# Fitting a minibinder to a NusB/RsmB/TIM44 domain

How can a binder cover hydrophobic side chains while accommodating the polar and charged groups among them? That is the problem at this site, formed by helices and loops of a NusB/RsmB/TIM44 domain-containing protein from Pseudomonadota.

Target sequence: MTNVKNNSRLIIVQLLYSYYLNQEKLLFDFKNPYKRFIKKICNGVIENNLVLEEKLINFLDKKFDLKNFEIIFSIILKSAIYEIFIYKKTPFKVVIDEYLKITKMFLNDKQKNIINAVLDKIAKSA

Starting 66-residue minibinder: MSELEEIKEQSREVYENPKEPGAEEKFLALFARVRKVDEKIPDSEKRAAFNAFDVLIDTHLKLGEL

Co-folded model of the target and the binder:
């Protein structure tokens, strides 16, 4: 069973979800063993948002409209793209596997299939 | 009591007792419930679902606290 309490990437997705909906600056004044990693990835995704959106669009067919993507989908995908192509400190297969675990935890079968297909394209480009 | 209010109350219970056996499983169940409720909420109520999601962030961080 997937360990929830120390799933740093789930925490990242939760924080980014809150950021994009509230549009308030994130604070990292909590006690968590992965705080440095969480802060680095969250800030990296925020600071590189436009580049990450451009990369995400390139993994989607030109017919897809990013505006129609549920925000949680774009967060998962942009976080994976950031880790693989900009952060570059975690092997891409590990990054893909971790975000696949997140999609399996909380998304219905239709949402999961969409995200898994895009993550597979990202992995092939790494 | 609404589903969202129940989720917030139960999240607070997990936050206050993060080391109890089953706390992580209770958190995961609450997270799944917020997602399912969000799928059913009219647009006029989306902010309430968001507030429950923010409470779960704090609970999740509390679970991982050393």
């Amino acid at each position: 069973m997937t360990n929830v309490k120390n799933n740093s990437r789930l925490i990242i997705v939760q924080l980014l979800y809150s950021y994009y909906l509230n549009q308030e600056k994130l604070l990292f004044d909590f006690k968590n063993p992965y705080k440095r990693f969480i802060k680095k990835i969250c800030n990296g995704v925020i600071e590189n948002n436009l580049v990450l959106e451009e990369k995400l669009i390139n993994f989607l067919d030109k017919k897809f409209d990013l505006k129609n993507f549920e925000i949680i989908f774009s967060i998962i995908l942009k976080s994976a793209i950031y880790e693989i192509f900009i952060y570059k400190k975690t092997p891409f297969k590990v990054v893909i596997d971790e975000y696949l675990k997140i999609t399996k935890m909380f998304l219905n079968d239709k949402q999961k299939n969409i995200i898994n297909a895009v993550l597979d394209k990202i992995a092939k480009s790494a | 009591m609404s589903e969202l209010e129940e989720i917030k109350e139960q999240s607070r219970e997990v936050y206050e007792n993060p080391k109890e056996p089953g706390a992580e499983e209770k958190f995961l169940a609450l997270f799944a419930r917020v997602r399912k409720v969000d799928e059913k909420i009219p647009d006029s109520e989306k902010r309430a679902a968001f507030n429950a999601f923010d409470v779960l962030i704090d609970t999740h961080l509390k679970l991982g606290e050393l």

All structures and binding effects here are computed, and only experiments could confirm them. Each mutant is made from and compared with the reference, the best design so far. Residues belong to the binder unless marked as the target's.

## E24A

Can alanine replace this helix 2 glutamate? Predicted binding is reduced. E24 rests against target K5 and hydrogen-bonds to its backbone. A methyl group cannot make that bond, a plausible cause, although the mutant has no reliable pose.

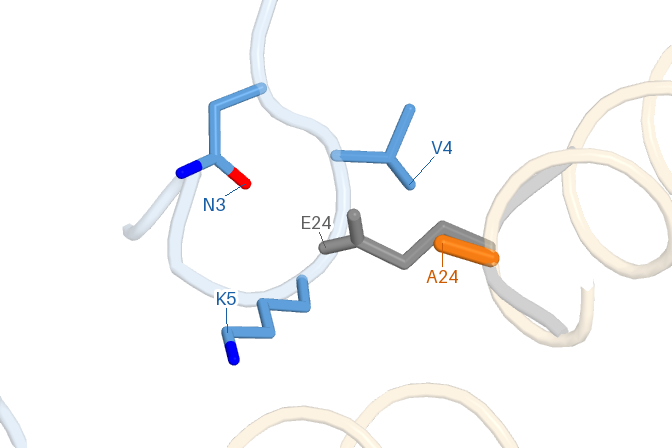
E24A laid onto the reference pose, with the old side chain gray, the new one orange, and target N3, V4 and K5 blue. Only one of the repeated predictions is pictured each time, with dashes for its possible hydrogen bonds; the text counts only contacts that most of the models share.

## H60Y

What does tyrosine do at this helix 3 position? The mutant ranks worse. H60 sits among target V4, K5, L10, I11 and Q14, hydrogen-bonding to target Q14 and the V4 backbone. Tyrosine's placement is uncertain, but its longer ring probably cannot reproduce that geometry.

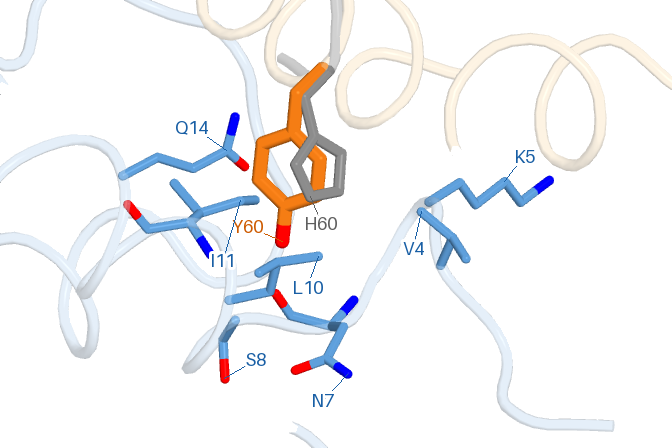
H60Y laid onto the reference pose, near target V4, L10, I11 and Q14.

## G64L

How does leucine compare with glycine near the end of helix 3? It is predicted to be damaging. G64 only grazes target K5, N6, N32 and P33. A bulky side chain may crowd them, though no dependable model shows this.

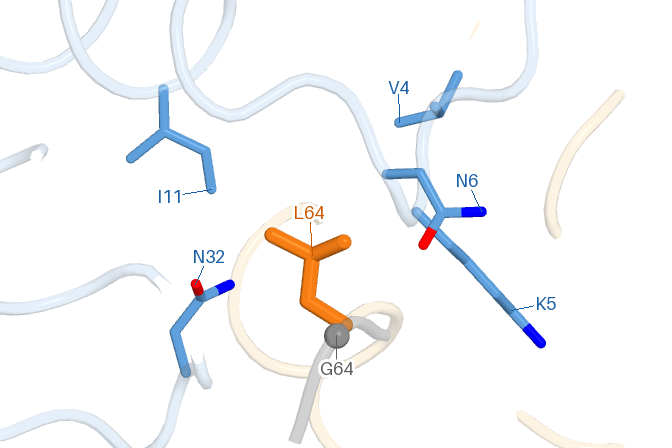
G64L beside target K5, N6 and N32.

## F53V

What follows from exchanging this helix 3 ring for valine? Predicted affinity falls. F53 lies against target Y17, while valine's contacts remain unresolved. Its branching next to the backbone may suit the helix or the local packing poorly.

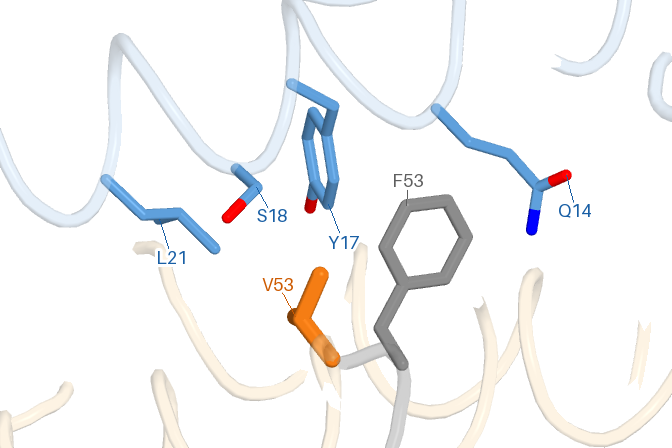
F53V with target Y17, S18 and L21.

## L61Y

How does tyrosine fare in place of this helix 3 leucine? The mutant ranks worse. L61 makes nonpolar contact with target I11 and F30. The mutant cannot be placed confidently, but a rigid ring with a polar tip may fit that patch less well.

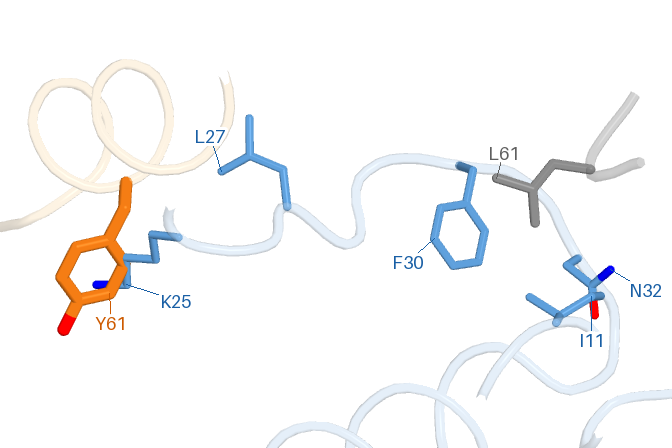
L61Y laid onto the reference pose, near target I11, F30 and N32.

## F50K

What happens when lysine replaces phenylalanine on helix 3? Predicted binding is improved, and this mutant becomes the reference. F50 lies against target Y17, S18, L21 and N22. K50 hydrogen-bonds to target S18 and runs alongside target L21, N22 and E24. Lysine seems suited to this mixed surface, offering a hydrocarbon stem to the leucine and an amine to its polar neighbours. Elsewhere, R47 gains a salt bridge to target E24, and H60 loses contact with target K5.

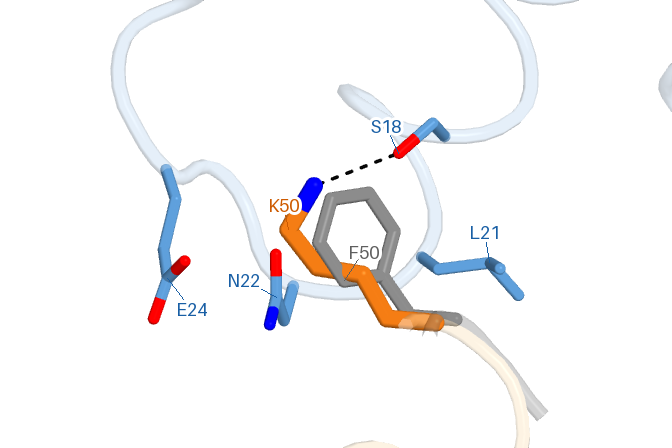
F50K with the old binder laid onto the new pose, near target S18, L21, N22 and E24.

## H60Y with K50 present

How does this mutation behave in the new reference? Predicted affinity falls sharply. H60 retains its hydrogen bonds to target V4 and Q14 in the reference, and the tyrosine mutant again lacks a convincing pose. The same geometric mismatch probably applies.

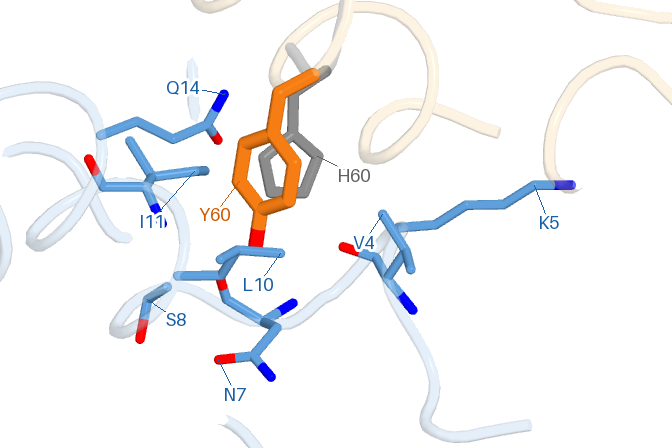
H60Y laid onto the reference pose, beside target V4, L10, I11 and Q14.

## H60D

And aspartate at the same position? It ranks far worse, with no trustworthy pose. Short and charged, it would poorly replace a ring lying against target V4, L10 and I11. Since both larger and smaller replacements lose, histidine's particular shape and hydrogen bonding appear to matter.

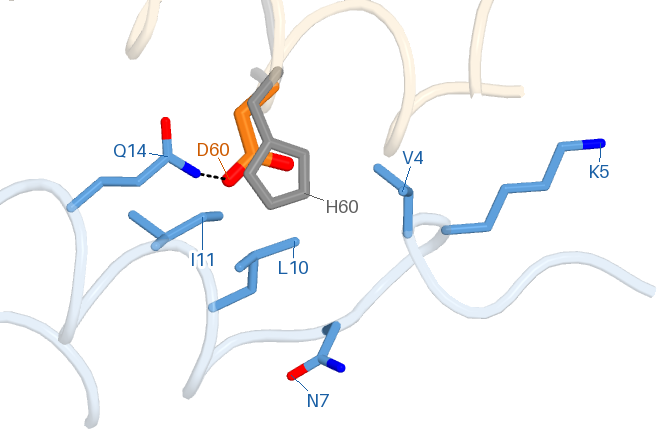
H60D among target V4, L10, I11 and Q14.

## E24R

What does reversing this helix 2 charge do? It is predicted to be very damaging. In this reference, E24 touches target V4, while arginine's position is uncertain. Alanine and arginine both remove an acid near target K5, and arginine could also repel that lysine.

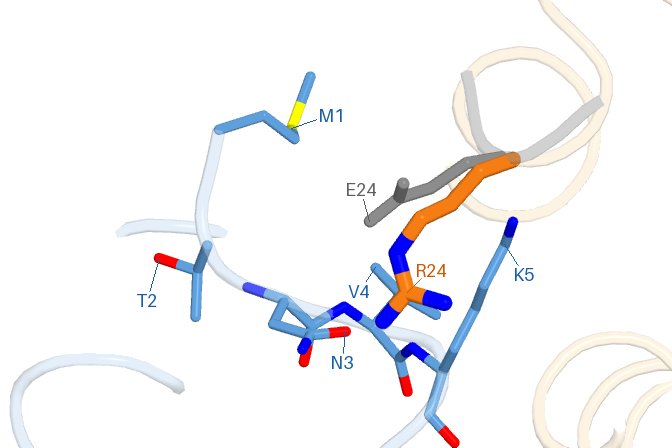
E24R laid onto the reference pose, near target N3, V4 and K5.

## F27H

Can one ring substitute for another on helix 2? Predicted binding is greatly reduced. F27 covers target V4 and Q14. The smaller, more polar histidine is probably a poorer partner for valine, though the modelled complex is too uncertain to confirm this.

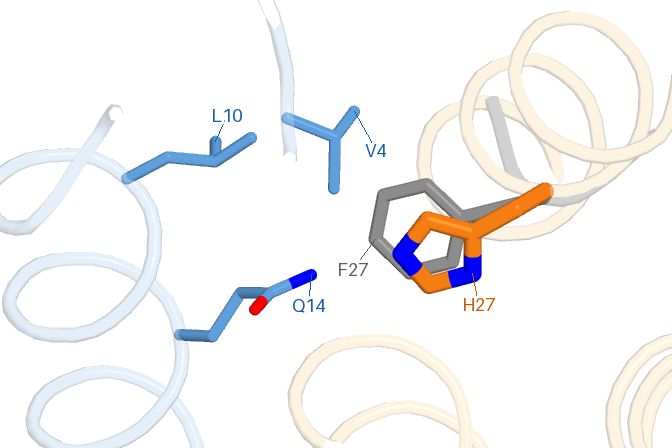
F27H with target V4, L10 and Q14.

## L61S

How does a small polar residue fare at position 61? It ranks far worse. L61 now meets target I11, F30 and N32, and the mutant yields no reliable arrangement. Serine would presumably leave this patch uncovered. Together with L61Y, this suggests a preference for a medium-sized nonpolar side chain.

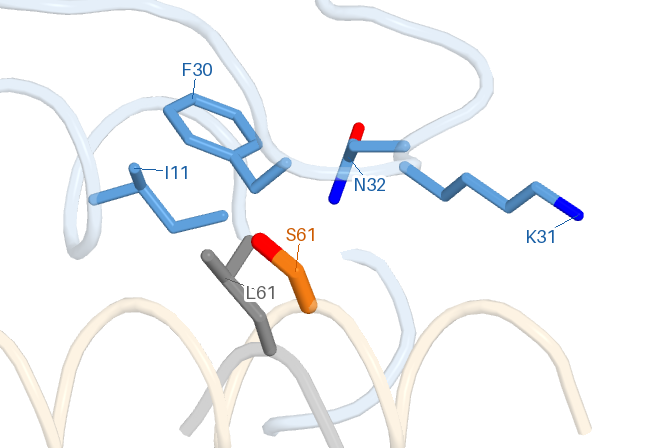
L61S beside target I11, F30 and N32.

## L28D

What if this helix 2 leucine becomes an acid? Predicted affinity falls. L28 contacts target V4 and F106, whereas D28 only brushes the valine. A carboxylate is probably ill suited to these hydrophobic neighbours. R35 also loses its salt bridge to target E70, and H60 its packing against target Q14. A new hydrogen bond from R35 to the target M105 backbone and contact between E65 and target K31 apparently do not compensate.

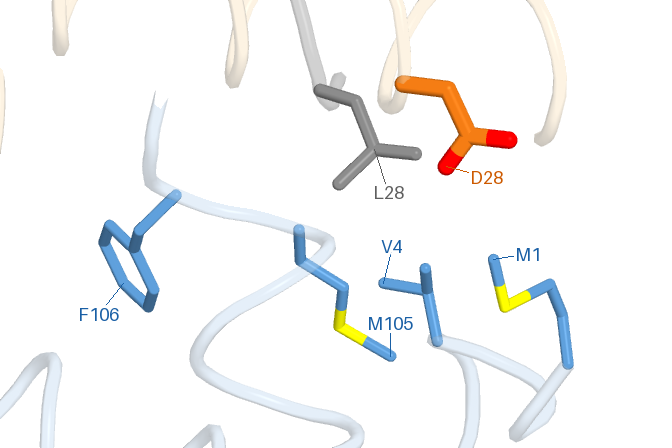
L28D near target V4, M105 and F106.

## D38A

What if this helix 2 aspartate becomes alanine? The mutation is predicted to be highly advantageous and joins F50K in the reference. D38 presses against target Y17 and hydrogen-bonds to it, while A38 scarcely reaches target Y17 and L21. Binder E24 gains contact with target K5, and R35 loses a hydrogen bond to the target F106 backbone.

These contacts alone do not explain the gain. D38 lies near target E70 in the starting model, so removing its charge may ease repulsion, or spare the cost of stripping water from a carboxylate.

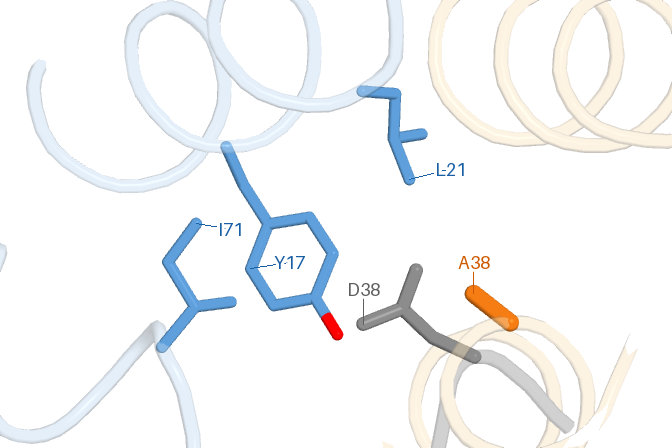
D38A with target Y17, L21 and I71.

## K50L

How does leucine compare with lysine at position 50? It ranks far worse, and its binding mode is unresolved. Leucine might still touch target L21, but it cannot supply K50's hydrogen bond to target S18 or its positive charge near target E24. Phenylalanine shares that limitation, which points to the amine as the useful feature.

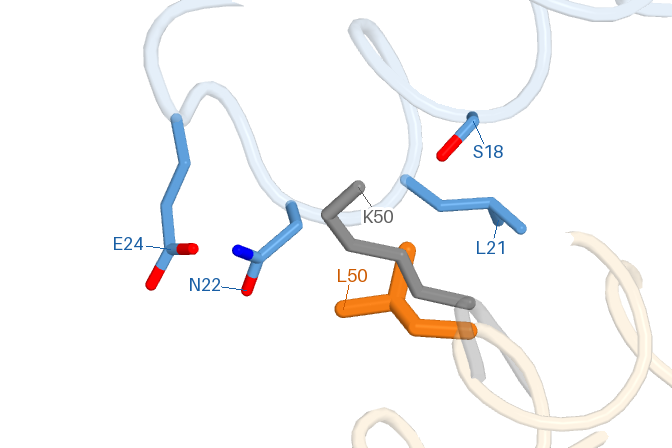
K50L near target S18, L21, N22 and E24.

## F53A

What does alanine do at position 53? Predicted affinity rises greatly, and the mutation is carried forward. F53 contacts target Y17 and L21, and A53 keeps only the tyrosine. Meanwhile, F31 gains contact with target Y17, and R35 settles against target E70 and regains its hydrogen bond to the target F106 backbone.

Removing bulk may let helix 2 seat better. Alanine is smaller than valine and more favorable in helices, which could explain the contrast with F53V. However, that mutant lacks F50K and D38A, so context may also matter.

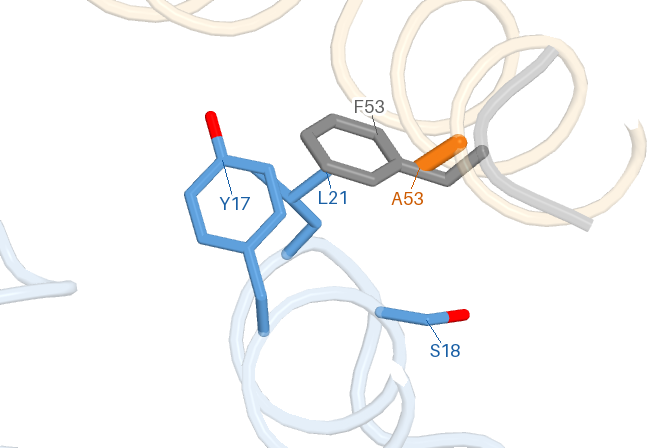
F53A beside target Y17, S18 and L21.

## F31L

Can leucine stand in for this helix 2 phenylalanine? Predicted binding is strongly reduced. F31 spans target Q14, Y17, I72 and F106, while L31 reaches only target Q14 and F106. F27 also loses its packing against target Q14, and R35 against target Y17 and E70. The broad ring appears to fill this space and support its neighbours.

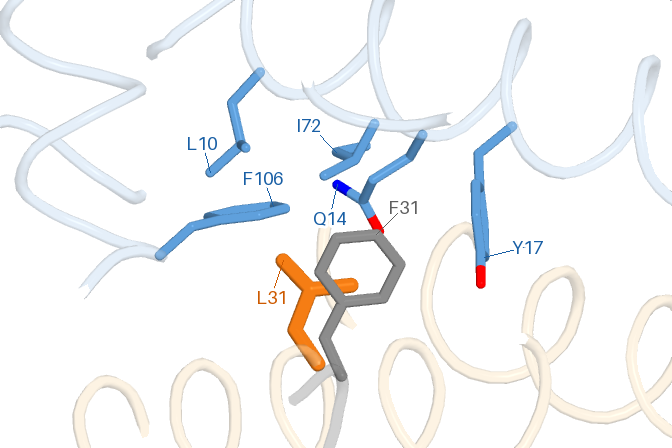
F31L among target Q14, Y17, I72 and F106.

## What the predictions favor

The best design combines D38A, F50K and F53A and ranks far better than the start.

Final sequence: MSELEEIKEQSREVYENPKEPGAEEKFLALFARVRKVAEKIPDSEKRAAKNAADVLIDTHLKLGEL

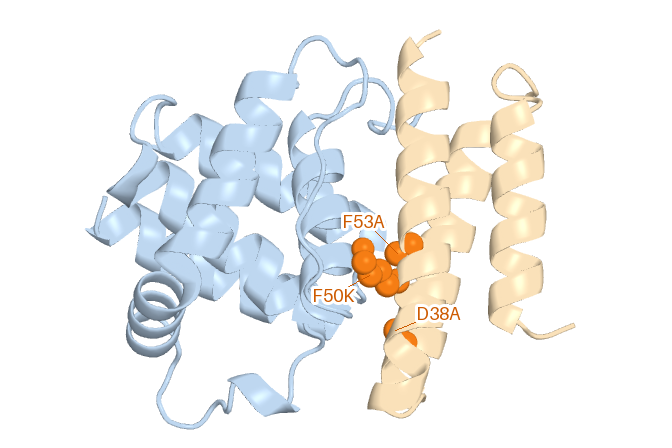
The final complex, with the target pale blue, the binder pale orange, and the side chains changed by D38A, F50K and F53A as orange spheres.

The predictions favor hydrophobic side chains of the right shape: F27 and L28 over target V4, an aromatic F31 against target Y17, I72 and F106, and L61 against target I11 and F30. Among polar residues, they favor H60 bonding to target Q14 and the V4 backbone, K50 bonding to target S18, and glutamate at position 24 near target V4 and K5. In the model, R35 and R47 add salt bridges to target E70 and E24 respectively, D54 bonds to target S18, and I57 meets target Q14 and L15, although no mutant tests these positions.

Small residues are preferred elsewhere, with alanine at 38 and 53 beside target Y17 and glycine at 64. The predictions argue against acids at 28 or 38, arginine at 24, purely hydrophobic side chains at 50, polar replacements at 27 or 61, and giving up the rings of F31 or H60.